The target was a cyclic nucleotide-binding protein from Pseudomonadota, possibly a single domain of a larger chain.

Target sequence: MADSRIKVVTMESSILNLFRYAENTQTFAAGETIFAEGTPGREMYVVLDGSVDIRVRDKTLDVAGPGGIFGEMALIDSSARSATAIAMEDCTLAPVDEKQFLRMVERNPLFSLNVMQVLADRLRRMDSMLSVG

The site combined strand residues, notably K59 to V63, with a helical face running from N114 to M129 and the nearby P66 and M88. The binder was a 122-residue nanobody, numbered sequentially along its chain.

Starting binder: QVQLQESGGGLVQAGGSLRLSCAVSGSGYIINIMDWYRQAPGKQRELVASLFSGGKTNYADSVKGRFTITRDNAKNTVYLQMNSLKPEDTAVYYCHARARPRGVYFGRSYYWGQGTQVTVSS

The predicted pose of the binder on its target:
């Protein structure tokens, strides 16, 4: 059976091209924990292939597919991990530390807007998850 | 553009069941998240259930174990099966979607249905 549905890594001219040359890509098998809520961390991640379940208090906050980002809070404010990230399938990730983050913003300021949009969306969903029913 | 239309609401006795449907129409979008929200008179709208791409689900604590969100891709319809209904479940239920245009990896649009009334009598 030939499944013609290709996992499309959307190569936005500015964002995913910066990750073409990521030297320290990391792989995770389906079901592996990438990091756990409350643990220390210094990097955010970009999903190059696969999908990641992002959980807060055992509830899924978001699912990040190719071109998606996660782990940004620990990079931005040096806090402990605010969520647990679990690979839903075999994944290839590009880690992004503070130095690389700043370089990506310098090369393409729209990268910072994309990160802010992810943060805003996740804050709104967190508020919805915490609402009293 | 995406359009959402709920159906299946109505009056039901406590302990009963209802299944809400959310018919999804439109083209050129990929839906990442489908939600059900509800709003009772005098209360804030609250998230009841979510279905993410890849099949993960979430439920509000007040409905966990009683409600089930599912999708029928052939009919392009999302369902909320509501069992063991209580008077506290009385509300207008809204279908909600987060989507992105096909071919654009980052970009978000949000869509709401019109709502369907669920009334649970004691």
């Amino acid at each position: 059976m030939a499944d013609s549905r290709i996992k499309v890594v959307t190569m936005e001219s500015s964002i995913l091209n910066l990750f073409r040359y990521a030297e320290n890509t990391q792989t995770f098998a389906a079901g592996e924990t990438i990091f756990a809520e409350g643990t220390p961390g210094r990097e955010m991640y970009v999903v190059l292939d696969g999908s990641v379940d992002i959980r807060v208090r055992d509830k899924t906050l978001d699912v990040a597919g190719p071109g998606g980002i996660f782990g940004e809070m620990a990079l931005i404010d040096s806090s402990a991990r605010s969520a647990t990230a679990i690979a839903m399938e075999d994944c290839t990730l590009a880690p992004v530390d503070e130095k690389q983050f700043l370089r990506m913003v310098e090369r393409n300021p729209l990268f910072s807007l994309n990160v802010m949009q992810v943060l805003a969306d996740r804050l709104r969903r967190m508020d919805s998850m915490l609402s009293v029913g | 553009q995406v359009q959402l239309q709920e159906s299946g609401g109505g009056l039901v006795q406590a302990g009963g069941s209802l299944r809400l449907s959310c018919a999804v129409s439109g083209s050129g979008y990929i839906i990442n998240i489908m939600d059900w929200y509800r709003q009772a008179p005098g209360k804030q709208r609250e998230l009841v259930a979510s279905l993410f791409s890849g099949g993960k689900t979430n439920y509000a604590d007040s409905v966990k174990g009683r409600f089930t969100i599912t999708r029928d891709n052939a009919k392009n319809t999302v369902y909320l099966q509501m069992n063991s209904l209580k008077p506290e479940d009385t509300a207008v239920y809204y279908c909600h979607a987060r989507a992105r245009p096909r071919g654009v990896y980052f970009g978000r649009s949000y869509y709401w249905g019109q709502g369907t009334q669920v009334t649970v009598s004691s």

All structures and binding outcomes here were computed, not measured. Each step mutated the parent, meaning the best binder so far.

## Step 1: F52L + R108P

The binder's F52, in CDR2, lay against target T60 to V63 and R125, while R108, in CDR3, formed salt bridges with target D62 and D121. The pair appeared to impair predicted binding severely. No reliable pose emerged. Losing either the aromatic ring or the positive charge could have been responsible.

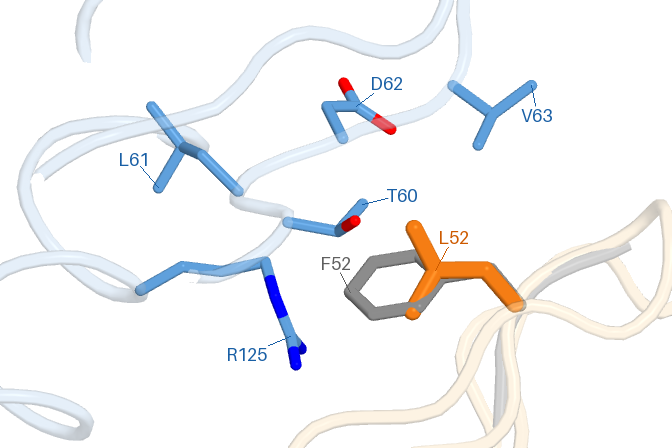
F52L overlaid on the parent's pose near target T60 to V63 and R125, with the old side chain gray, the new one orange and target residues blue. These views use one predicted model apiece and draw its polar contacts as dashes; a bond that most other predictions lack is treated as absent in the text.

## Step 2: I33E

I33, in CDR1, rested against target R125. The variant was predicted to associate far less readily than the parent and could not be placed with confidence. Although glutamate can pair with arginine, this position probably needed a nonpolar surface.

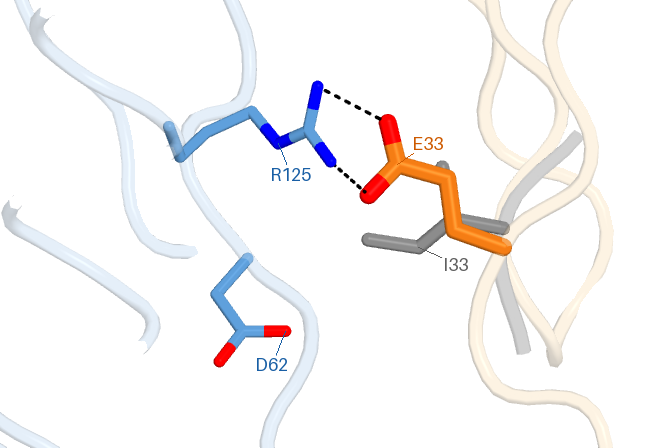
I33E beside target D62 and R125.

## Step 3: F52Y

This mutation added a hydroxyl to the ring covering target T60 to V63 and R125. Against the parent, it conferred greatly diminished predicted binding, with no dependable pose. The hydroxyl may have lacked room or a hydrogen-bonding partner.

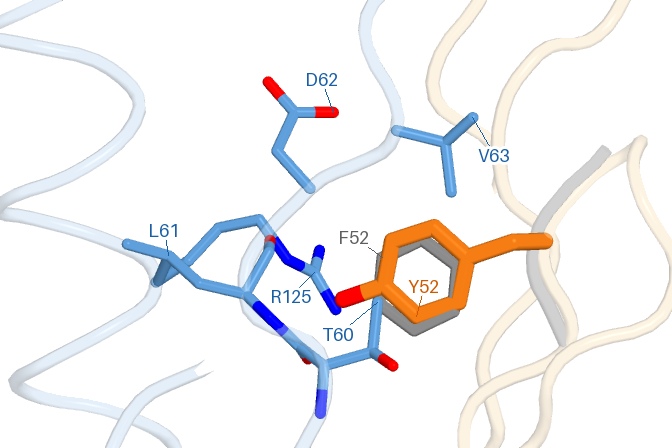
F52Y overlaid on the parent's pose near target T60 to V63 and R125.

## Step 4: N58Y

N58, in CDR2, touched target K59 and T60 and hydrogen-bonded to the T60 backbone. All told, the variant was modelled to bind much more weakly. Its placement was uncertain, but a bulky tyrosine probably could not reproduce the short amide's bond to the strand.

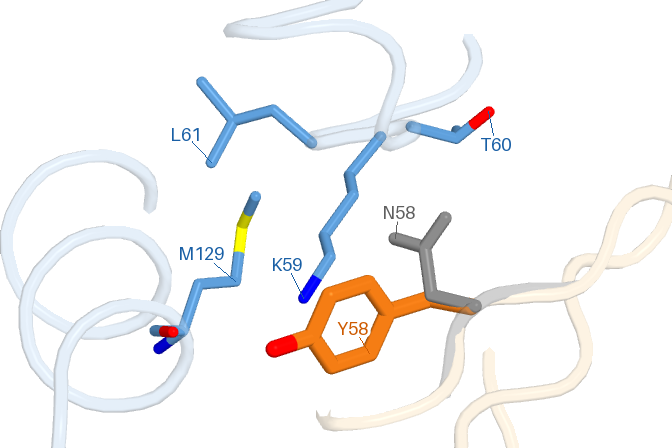
N58Y overlaid on the parent's pose near target K59, T60, L61 and M129.

## Step 5: F52I + Y105I

F52 covered the target strand, and Y105, in CDR3, lay on target P66 and G67. Given both mutations, the variant was expected to fall far short of the parent. No convincing complex formed in the model. Branched side chains may have substituted poorly for flat rings, though the two effects were inseparable.

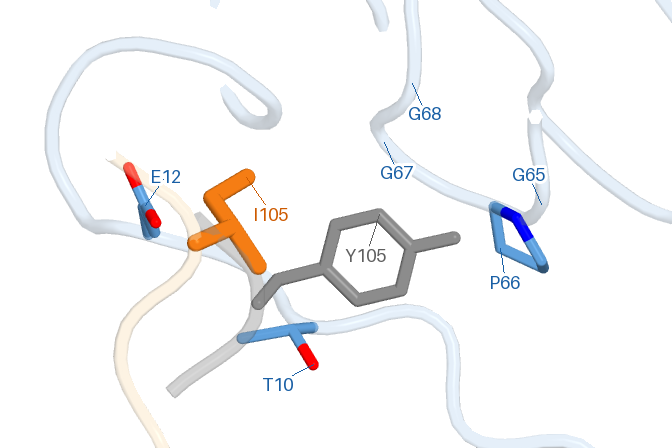
Y105I overlaid on the parent's pose near target E12, P66 and G67.

## Step 6: F52K + Y110F

Alongside another change to the strand-covering F52, this step removed the hydroxyl of CDR3's Y110, a residue hydrogen-bonded to target D121 and R124. Predicted binding suffered badly, leaving no trustworthy pose. Burying lysine near target R125 was a plausible cause, as was losing the hydrogen bonds.

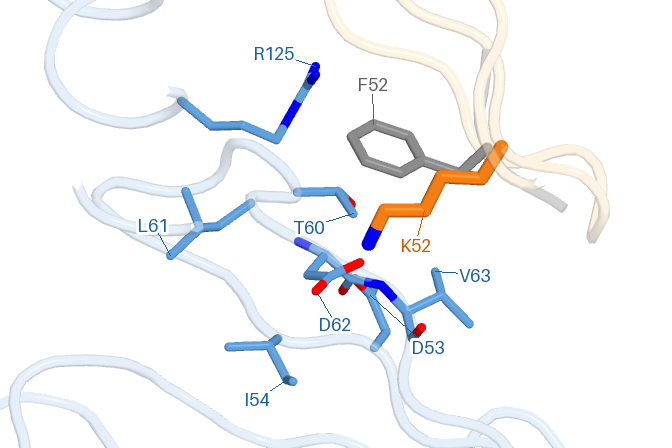
F52K overlaid on the parent's pose near target T60 to V63 and R125.

## Step 7: R98E + V104I

In CDR3, R98 formed salt bridges with target D62 and D121, while V104 made no lasting contact. The pair appeared to improve predicted binding and became the parent.

E98 now paired with target R125, and I104 touched target V8. The binder lost N58's packing on target T60 and its salt bridges from D61 to target K59 and from R108 to target D121. The charge reversal may have suited R125 well enough to offset this, but neither mutation was tested alone.

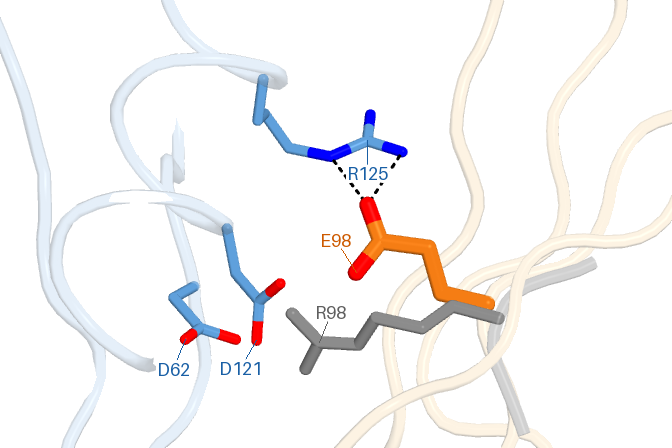
R98E among target D62, D121 and R125.

## Step 8: K56P

K56, in CDR2, touched target T60 and M88 and formed a salt bridge with target D53, but sat near the like-charged target R55. The variant was predicted to associate more readily than the parent and was carried forward.

P56 nestled against target T60, V63 and M88. Binder N58 regained its packing on target T60, and I104 reached target M11. Nonpolar contact, a stiffer loop and relief from repulsion probably outweighed the lost salt bridge.

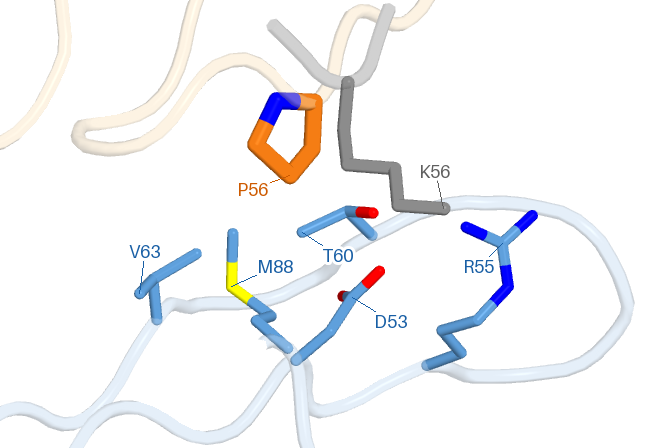
K56P among target D53, R55, T60, V63 and M88.

## Step 9: F52L + G103S

F52 lay along target T60 to V63, and G103, in CDR3, shared a backbone hydrogen bond with target E12. Judged against the parent, the pair sharply reduced predicted binding, and no pose was credible. Serine might have restricted the loop, but the missing ring could have sufficed.

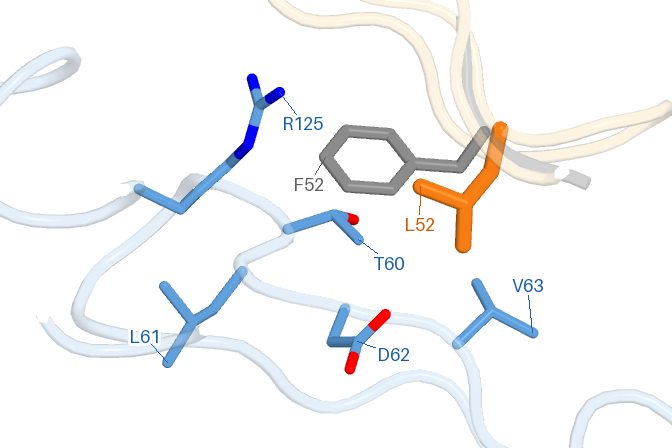
F52L overlaid on the parent's pose beside target T60 to V63 and R125.

## Step 10: P56K + E98S

P56 contacted target T60, V63 and M88, and E98 paired with target R125. All told, the variant was computed to bind far more weakly. K56 recovered its bridge to target D53 and its closeness to target R55, S98 only grazed target D121, and binder I104 left target M11. Restoring lysine and removing the acid probably both contributed.

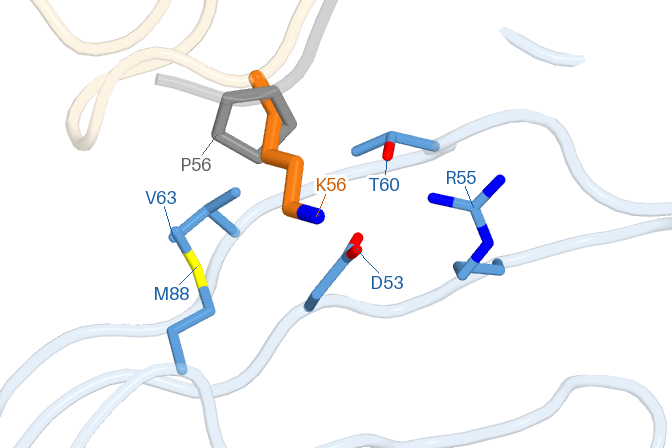
P56K among target D53, R55, T60, V63 and M88.

## Step 11: E98L + F106L

E98 bridged to target R125, while F106, in CDR3, rested on target N114 and Q117. The variant was expected to fall short of the parent. The pose shifted: L98 found no stable partner, L106 touched target M11 and Q117, and binder I104 lost M11. The missing salt bridge was a likely cost, though F106L could have shared the blame.

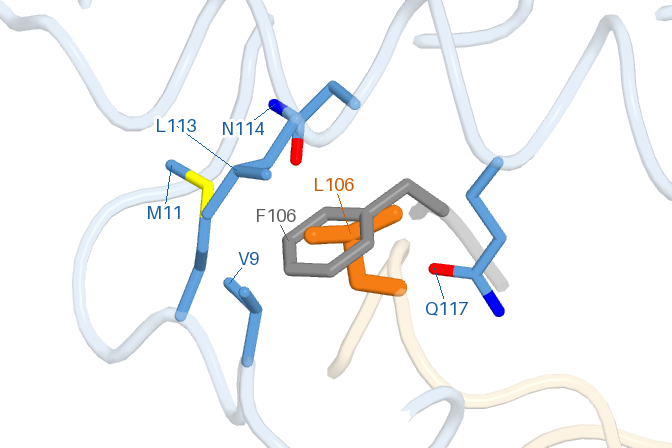
F106L near target M11, N114 and Q117.

## Step 12: F52L

Here leucine alone replaced the ring on target T60 to V63. Predicted binding suffered heavily, with no reliable placement. Leucine apparently could not supply the same broad, flat contact, which might also explain steps 1 and 9.

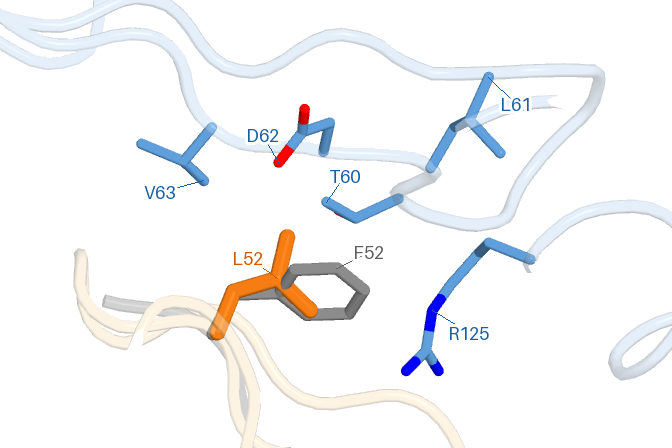
F52L superimposed on the parent's pose at target T60 to V63 and R125.

## Step 13: F52W

This mutation enlarged the ring lying on target T60 to V63. It appeared to impair predicted binding greatly. W52 kept those contacts and reached target R125, but the pose moved and binder I104 lost target M11. Together with the earlier substitutions, this suggested a space closely fitted to phenylalanine.

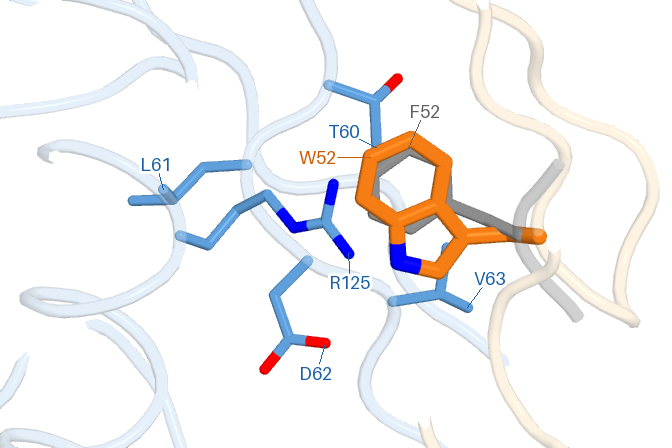
F52W against target T60 to V63 and R125.

## Step 14: E98Y

Tyrosine replaced the acid paired with target R125. The variant was predicted to associate less readily than the parent. Y98 lay against target D121 and R125 in a shifted pose. Binder N32 and S109 gained hydrogen bonds to target D62 and D121, respectively, while R108 lost its bridge to D62 and Y110 its bond to D121. Packing apparently could not replace the charge pairing.

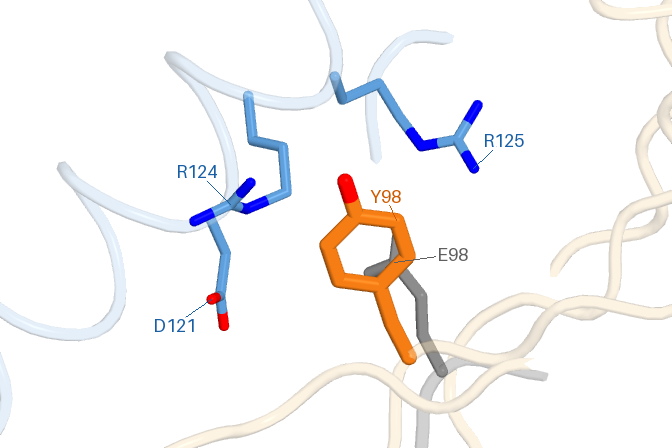
E98Y near target D121, R124 and R125.

## Step 15: Y110R

Y110 hydrogen-bonded to target D121 and R124 and leaned on R124. Against the parent, the mutation conferred improved predicted binding and was kept. R110 formed a salt bridge with D121 and still lay along R124. Attraction to the acid probably outweighed repulsion between the arginines.

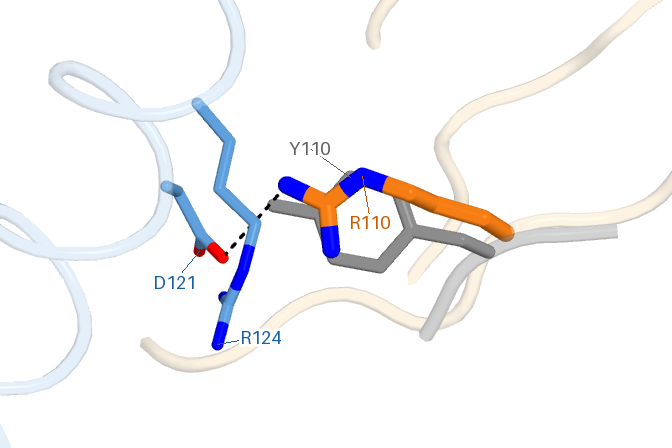
Y110R beside target D121 and R124.

## Step 16: F106H + R110Y

F106 touched target N114 and V118, and R110 paired with target D121. All told, the variant was modelled to bind more weakly. H106 traded the packing for a hydrogen bond to N114, and Y110 resumed its earlier contacts. Undoing step 15 could have explained the decline, leaving histidine's own effect unresolved.

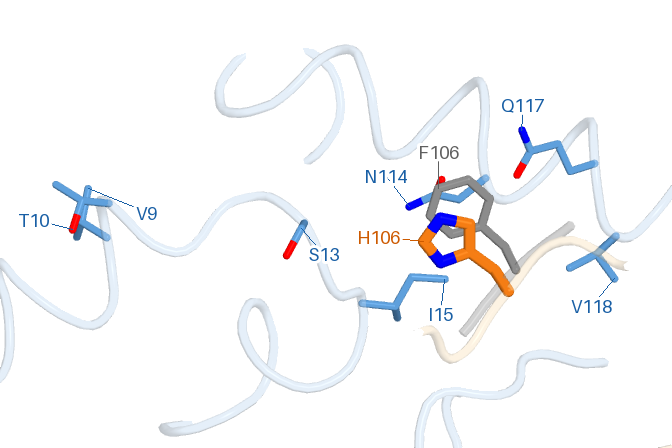
F106H near target N114, Q117 and V118.

## Step 17: S50D

S50, in CDR2, hydrogen-bonded to target R125. With aspartate there, the variant was expected to fall well below the parent, and its pose was unresolved. Binder D35 and E98 already engaged R125, so another acid may have crowded negative charge into a tight space.

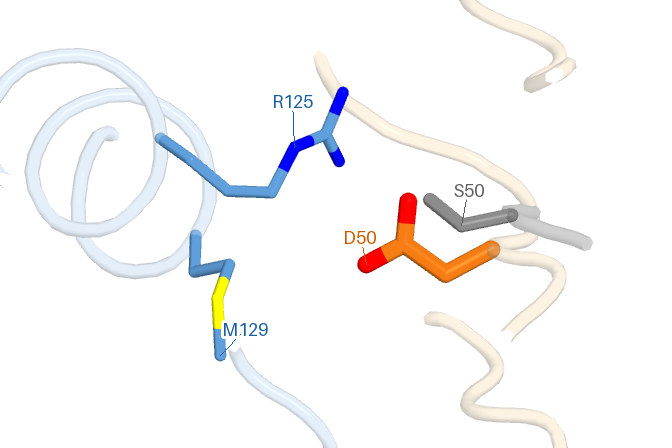
S50D overlaid on the parent's pose near target R125 and M129.

## Step 18: S53D

The binder's S53, in CDR2, only brushed target V63 and M88. Predicted binding was essentially unaffected, and the parent was retained. The aspartate made equally little contact, suggesting a peripheral position.

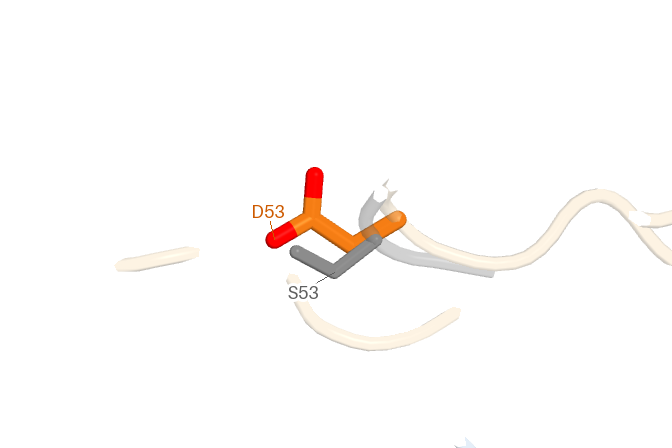
S53D, with no target residue close enough to be drawn.

## What the predictions favored

The best design came from step 15 and carried K56P + R98E + V104I + Y110R. It was predicted to bind far better than the starting nanobody, with a confidently modelled interface.

Final binder: QVQLQESGGGLVQAGGSLRLSCAVSGSGYIINIMDWYRQAPGKQRELVASLFSGGPTNYADSVKGRFTITRDNAKNTVYLQMNSLKPEDTAVYYCHAEARPRGIYFGRSRYWGQGTQVTVSS

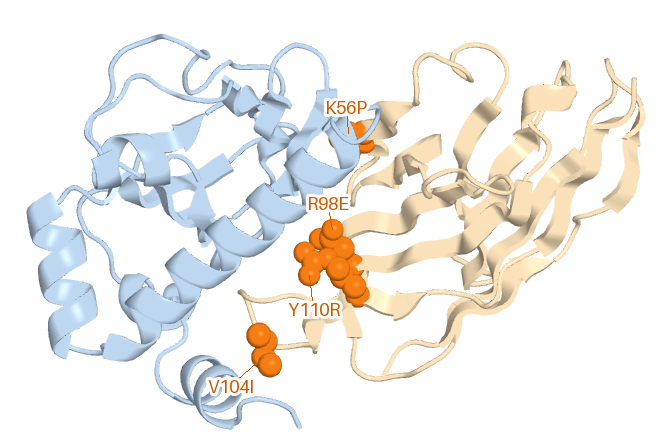
The final complex, with the target pale blue, the binder pale orange and the mutated side chains as orange spheres.

At target R125, the predictions favored a mixed set of binder partners: acidic D35 and E98, small polar S50 and nonpolar I33. The target's acids suited arginines, with R108 bridging to D62 and R110 to D121.

Along the target strand, the favored binder residues were phenylalanine at 52, compact proline at 56 and backbone-bonding asparagine at 58. Further packing came from I104 on target K7, Y105 on target L16, P66 and G67, and F106 on target N114 and V118, although none of these positions was varied alone. Framework Y37 and L47 met target S128 and were never mutated.

The predictions argued against replacing binder F52, even with another aromatic, against tyrosine at 58, and against giving up the acid at 98. They also disfavored acids at 33 or 50: being close to target R125 did not by itself make a position suitable for negative charge.